Substitutions in a minibinder against a probable molybdenum cofactor guanylyltransferase

The target is a probable molybdenum cofactor guanylyltransferase from Candidatus Tectomicrobia. The site is formed mostly by loops, with some helical residues, and mixes hydrophobic, polar and charged side chains.

Target sequence: MTPIFIDTDLVEENAIVSATASREVTGVVLAGGESRRMGQNKALMQLGGERLVDRVVRTLAESCAELLMVTNSPEVYADAGIRMVGDVWPGKGSLGGIYSAIYYADTPYVLVVACDMPFLQAASLTYLIEQIGDHDVVMPDVLGEQQPLHAIYGRTCLEPIRRRLEADRLKIVGFLPDVRVRTVTAAELHPFDPELLAFQNLNTPEEFEAAEHHLRGG

Starting binder, 64 residues: PTEEEIRQALVNLIAAKARHERAREVYLKIPDDGSGDAELRELILAIVIHRFKVTTYESLVAAA

All structures are predicted, and each effect described reflects a computed assessment of the interface, not a measurement. The binder meets the target with two helices and the loop between them. Each step alters the incumbent, meaning the best design so far, and is compared with it.

The first step, Asp32His in the binder's loop, ranks far lower than the starting design. Asp32 forms salt bridges with target Arg164 and Arg169, and its backbone hydrogen-bonds to that of target Leu170. The variant cannot be placed reliably on the target. A largely neutral histidine is probably a poor substitute for a carboxylate beside these arginines, and Asp32 stays.

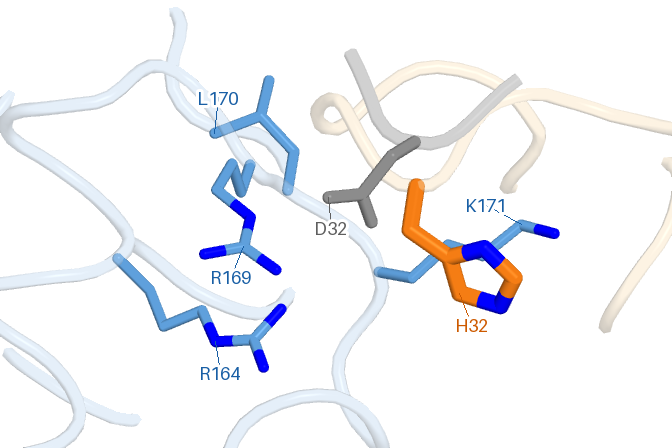
Asp32His overlaid on the earlier pose, with the old side chain gray, the new one orange, and target Arg164, Arg169, Leu170 and Lys171 blue. In every panel, a dashed line is a polar contact in that particular model; a bond that most other predictions lack is treated as absent in the text.

Arg51Tyr, in helix 2, underperforms in silico and is set aside. Arg51 rests against target Leu143 and Leu196. No dependable binding arrangement emerges with tyrosine, so the contacts do not reveal the cause.

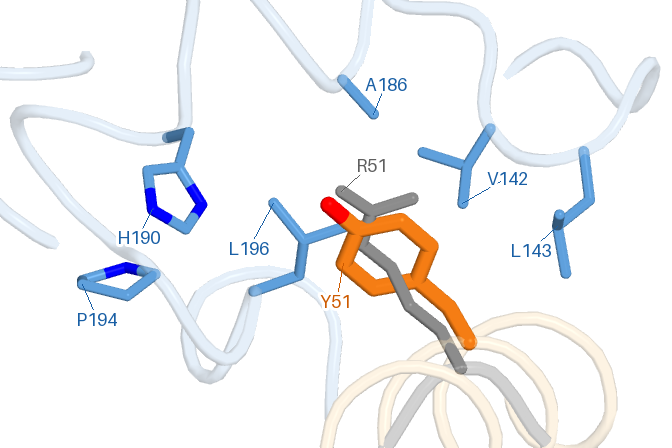
Arg51Tyr with target Val142, Leu143 and Leu196.

The next step pairs Leu40Phe with Arg41Glu in helix 2 and is expected to hurt. Leu40 lies against target Pro148, while Arg41 forms a salt bridge with target Asp116 and touches Leu149. The variant's placement is uncertain. Glutamate could repel Asp116 and phenylalanine could crowd Pro148, but the effects cannot be separated, and neither substitution is kept.

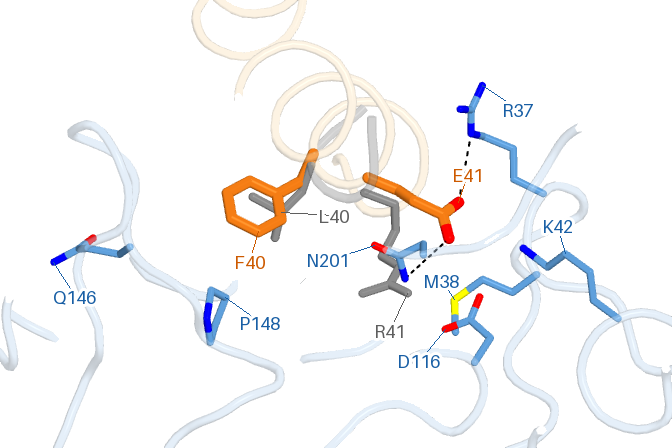
Leu40Phe and Arg41Glu with target Lys42, Asp116 and Pro148.

With Ile47Val, also in helix 2, the design ranks far lower. Ile47 sits against target Val142, Leu143 and Glu145, whereas the valine variant has no trustworthy docked position. These contacts do not explain why losing one methyl group costs so much. The incumbent stands.

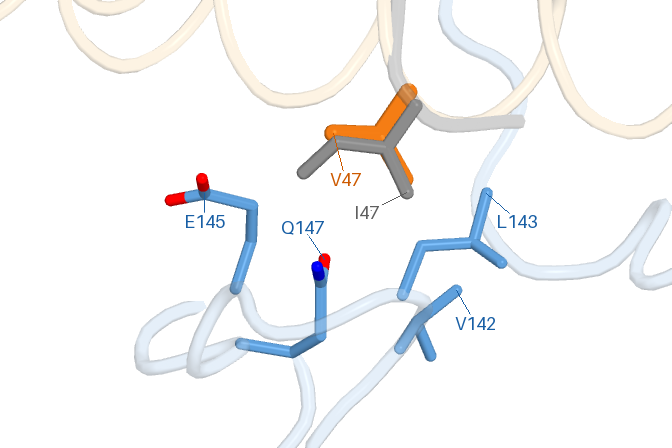
Ile47Val with target Val142, Leu143 and Glu145.

Leu45Val leaves the ranking about the same and is not adopted. This helix 2 leucine only grazes target Gln200, Asn201, Asn203 and Glu207, and valine grazes the last three. Neither side chain can hydrogen-bond to this polar patch, which may make them interchangeable.

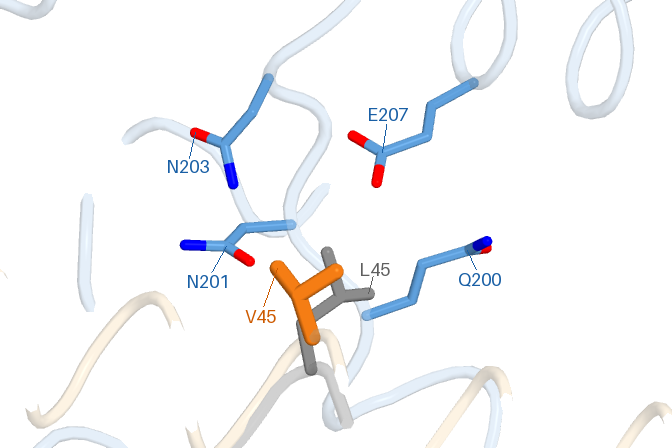
Leu45Val with target Gln200, Asn201, Asn203 and Glu207.

Arg41Lys performs on a par with the incumbent in silico. Lysine preserves the salt bridge to target Asp116, although it loses the contact with Leu149 and approaches the like charge of target Lys42. A positive charge therefore seems more important here than the exact side chain. Arg41 remains.

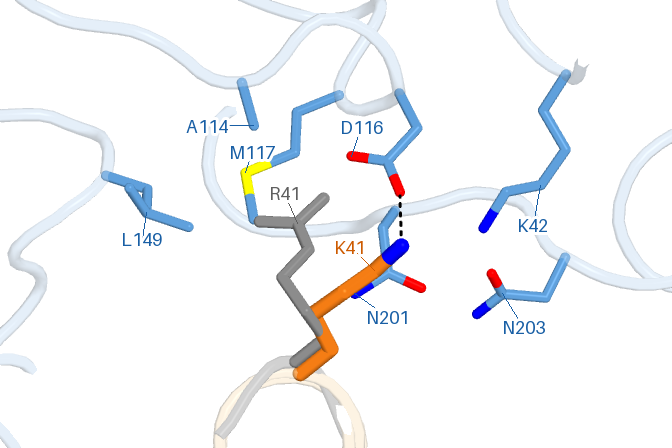
Arg41Lys with target Lys42, Asp116 and Leu149.

Ile44Asn, in helix 2, ranks higher and becomes the incumbent. Isoleucine lies against target Gln147 and Phe199, whereas asparagine hydrogen-bonds to Gln147. Binder Arg41 also gains a hydrogen bond to target Asn203, and binder Val48 meets target Gln200, while the binder's Ile30 and Ser35 let go of target Lys171 and Leu170, respectively. An amide plausibly suits the neighboring glutamine better than a hydrocarbon does.

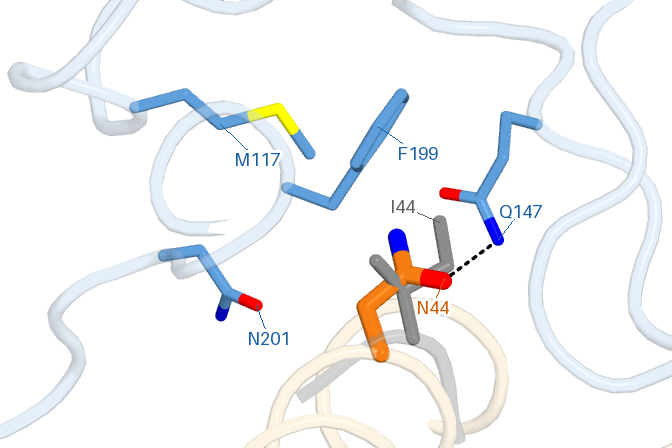
Ile44Asn with target Gln147, Phe199 and Asn201.

Leu45Gln, added to that design, outperforms it in silico and is carried forward. Where leucine only brushes target Asn201 and Glu207, glutamine hydrogen-bonds to the Asn201 backbone and to Glu207. Binder Ile30 regains its contacts with target Lys171, though binder Arg24 stops packing against target Glu145. Since valine makes no difference here, the gain probably comes from giving the polar patch a hydrogen-bonding partner.

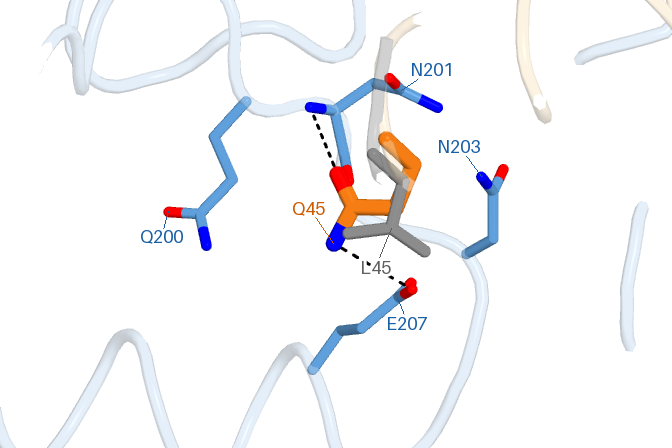
Leu45Gln with target Asn201, Asn203 and Glu207.

In the loop, Ser35Asp is expected to make little difference. Serine skims target Gly93, Leu170 and Lys171, and aspartate settles more closely against the first two. It forms no salt bridge, and the closer contact brings no evident benefit, so Ser35 stays.

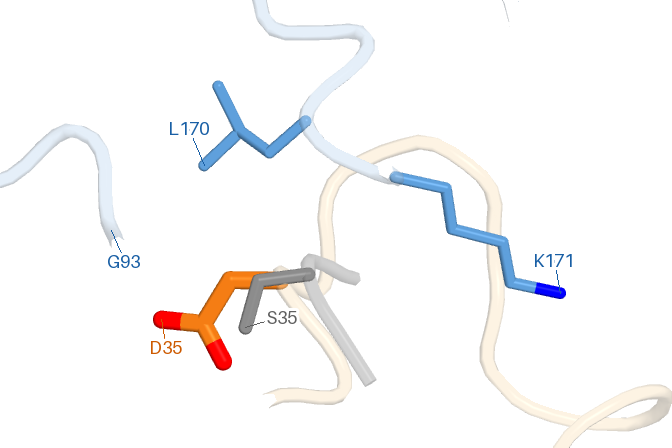
Ser35Asp with target Gly93, Leu170 and Lys171.

Tyr27Val, in helix 1, ranks lower and is dropped. Tyr27 lies along target Lys171 and hydrogen-bonds to it through the binder backbone, while valine holds no consistent contact. Also lost are the contact of binder Leu40 with target Pro148 and the bond from binder Gln45 to target Asn201. The large ring may support the lysine's long side chain and help seat the whole binder.

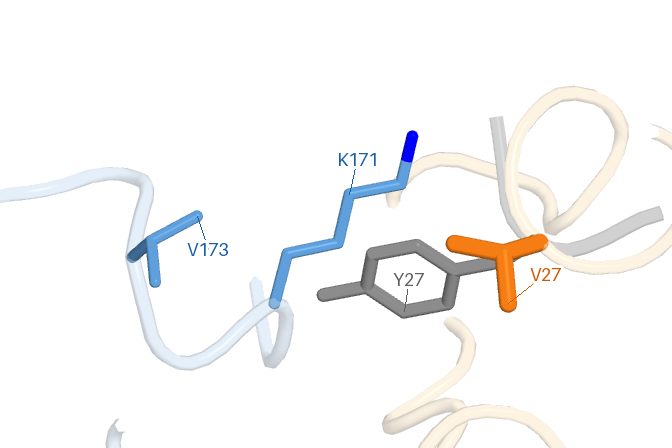
Tyr27Val with target Lys171 and Val173.

Ile47Ala outperforms the incumbent in silico by a wide margin and replaces it. Isoleucine at this stage touches target Val142 and Glu145, and alanine touches only Glu145. However, binder His20 now reaches target Leu143 and Glu145, and binder Leu40 reaches target Ile172. The hydrogen bonds from binder Asn44 to target Gln147 and from binder Arg51 to the target Pro194 backbone disappear, as does the contact of binder Val48 with target Gln200.

A very small side chain may let the helices settle differently against the target. Size alone is not a sufficient explanation, because valine ranks far lower in the starting design. Alanine also lacks the beta branch of valine and isoleucine and is more favorable in a helix, and the presence of Asn44 and Gln45 in the binder may matter too.

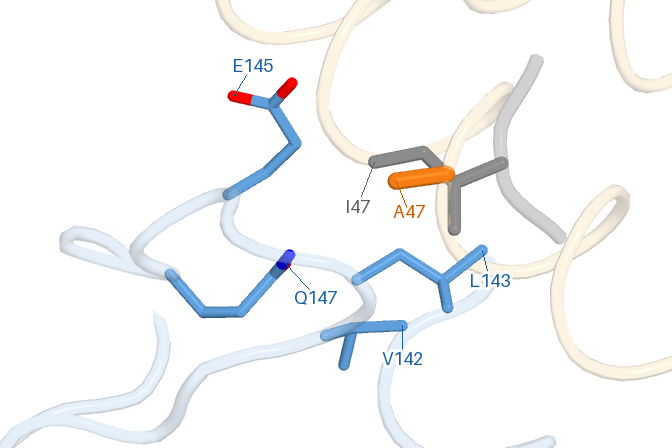
Ile47Ala with target Val142, Leu143, Glu145 and Gln147.

Asp37Asn, early in helix 2, is expected to hurt. Aspartate fits against target Ser94 and hydrogen-bonds to both its backbone and its side chain, but asparagine keeps only the side-chain bond. A carboxylate offers two acceptor oxygens and an amide just one, which likely accounts for the difference. Asp37 is retained.

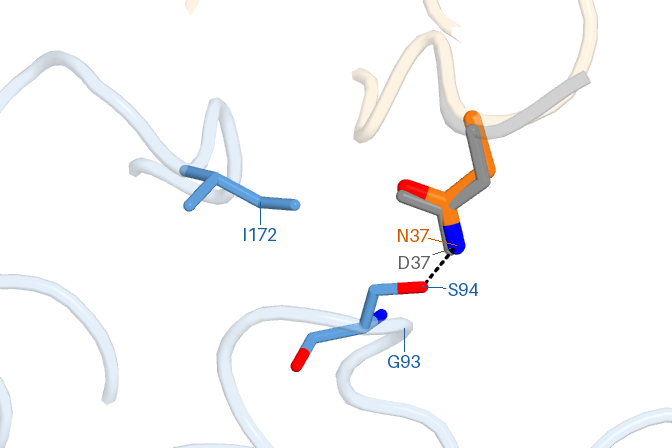
Asp37Asn with target Gly93, Ser94 and Ile172.

Lys17Arg ranks level with the incumbent and is not taken up. Neither side chain at this helix 1 position makes lasting contact with the target, and the charge is unchanged.

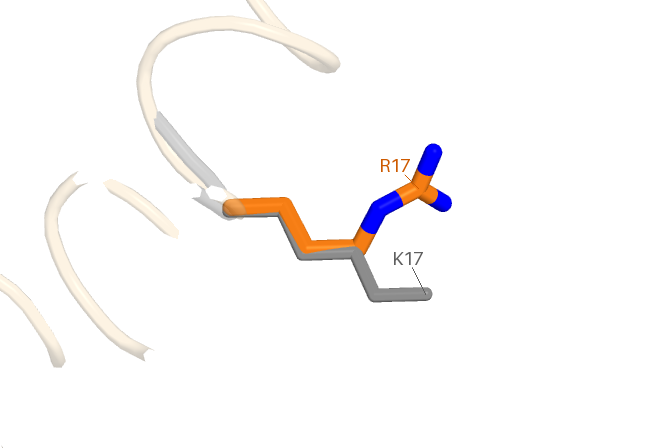
Lys17Arg, with no target residue near enough to draw.

Asp32Arg underperforms severely in silico. In the incumbent, Asp32 shows only its backbone hydrogen bond to target Leu170, and with arginine the complex cannot be modelled with confidence. Even without a salt bridge, the position faces a basic stretch containing target Arg169 and Lys171, which would probably repel arginine. Together with the histidine result, this suggests a preference for negative charge, and Asp32 is kept.

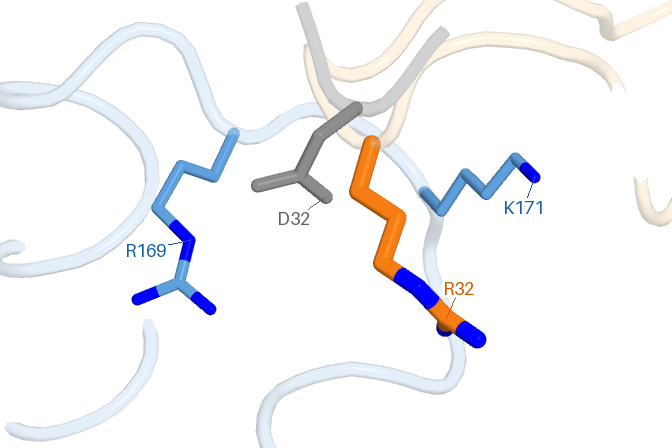
Asp32Arg overlaid on the earlier pose, with target Arg169 and Lys171.

Leu28His, in helix 1, is expected neither to help nor to hurt. Both residues make only glancing contact with target Lys171, consistent with a position at the rim of the interface. Leu28 stays.

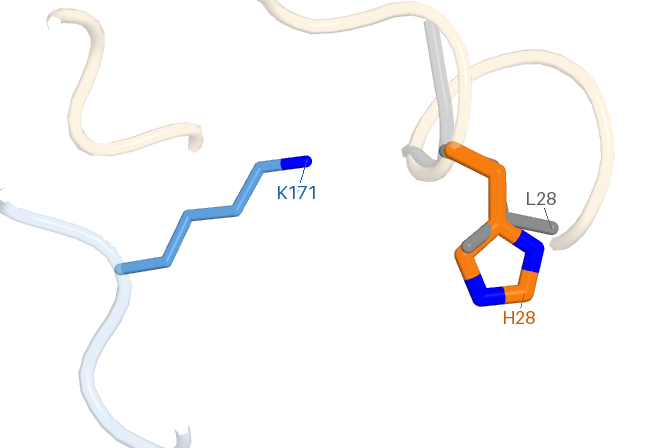
Leu28His with target Lys171.

The loop substitution Asp33Gly yields about the same rank, leaving the incumbent in place. Aspartate lies against target Asp168, while glycine scarcely reaches Asp168 and Leu170. Contact between two acidic residues presumably contributes little, so little is lost.

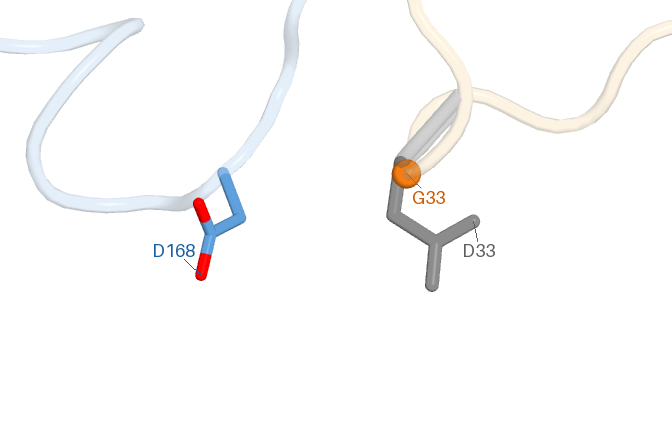
Asp33Gly with target Asp168.

Arg51Tyr and Phe52Val, made together in helix 2, rank higher, and both are carried forward. Tyrosine keeps the arginine's contacts with target Val142, Leu143 and Leu196 and adds Ala186. Valine touches target Glu195 just as phenylalanine does, and binder Val48 loses contact with target Leu196. An aromatic ring seems suited to this hydrophobic patch, yet Arg51Tyr alone underperforms in the starting design. The gain may depend on Val52, on the substitutions adopted in between, or on both, so neither member of the pair can take the credit.

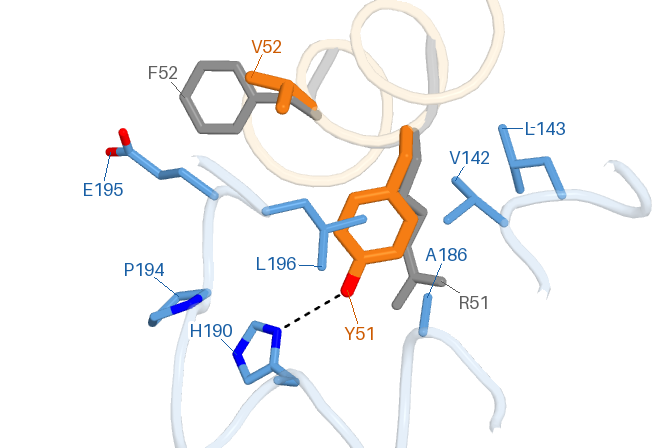
Arg51Tyr and Phe52Val with target Val142, Leu143, Ala186, Glu195 and Leu196.

Gly34Lys, in the loop, roughly matches the incumbent in silico and is not kept. Glycine and lysine alike have only marginal contact with target Leu170 and Lys171, so the added side chain appears to find no partner.

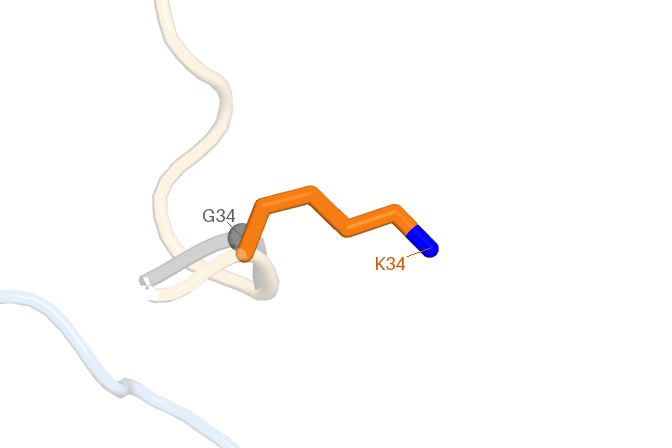
Gly34Lys, with no target residue near enough to draw.

The best design overall carries Ile44Asn, Leu45Gln, Ile47Ala, Arg51Tyr and Phe52Val. It ranks far higher than the start, and its interface is predicted with confidence.

Final binder: PTEEEIRQALVNLIAAKARHERAREVYLKIPDDGSGDAELRELNQAAVIHYVKVTTYESLVAAA

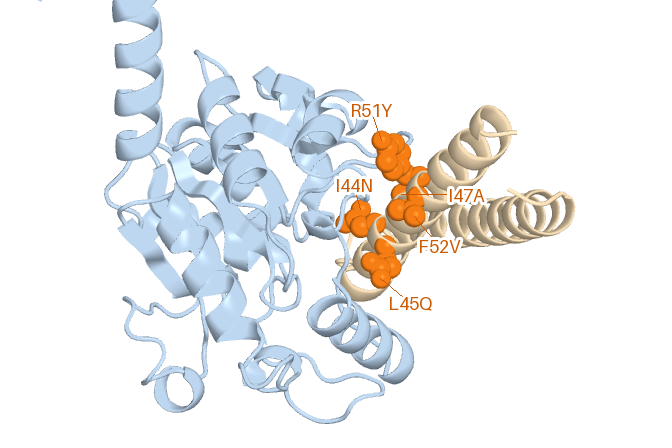
The final complex, with the target pale blue, the binder pale orange and the side chains that differ from the start as orange spheres.

Against this target, the predictions favor an aspartate at binder position 32, facing target Arg169 and Leu170, and another at 37 to accept hydrogen bonds from target Ser94. They favor a positive residue at 41, either arginine or lysine, opposite target Asp116. Amides are preferred to the starting hydrophobic residues at 44 and 45. In the final model, Asn44 bonds to the backbone of target Gln146 and rests against Gln147, while Gln45 bonds to target Asn201 and Glu207.

For packing, the favored binder has tyrosine at 27 along target Lys171, alanine at 47 beside target Glu145, and tyrosine at 51, accompanied by valine at 52, on the target's hydrophobic patch around Leu143 and Leu196. Binder His20 and Arg24 engage target Glu145, binder Leu40 covers target Pro148 and Ile172, and binder Val48 meets target Val142 and Phe199, although none of these is varied alone. Binder positions 17, 28, 33, 34 and 35 tolerate the substitutions tried. The predictions disfavor histidine or arginine at 32, asparagine at 37, valine at 27, the combination of phenylalanine at 40 with glutamate at 41, and, in the backgrounds examined, beta-branched side chains at 47.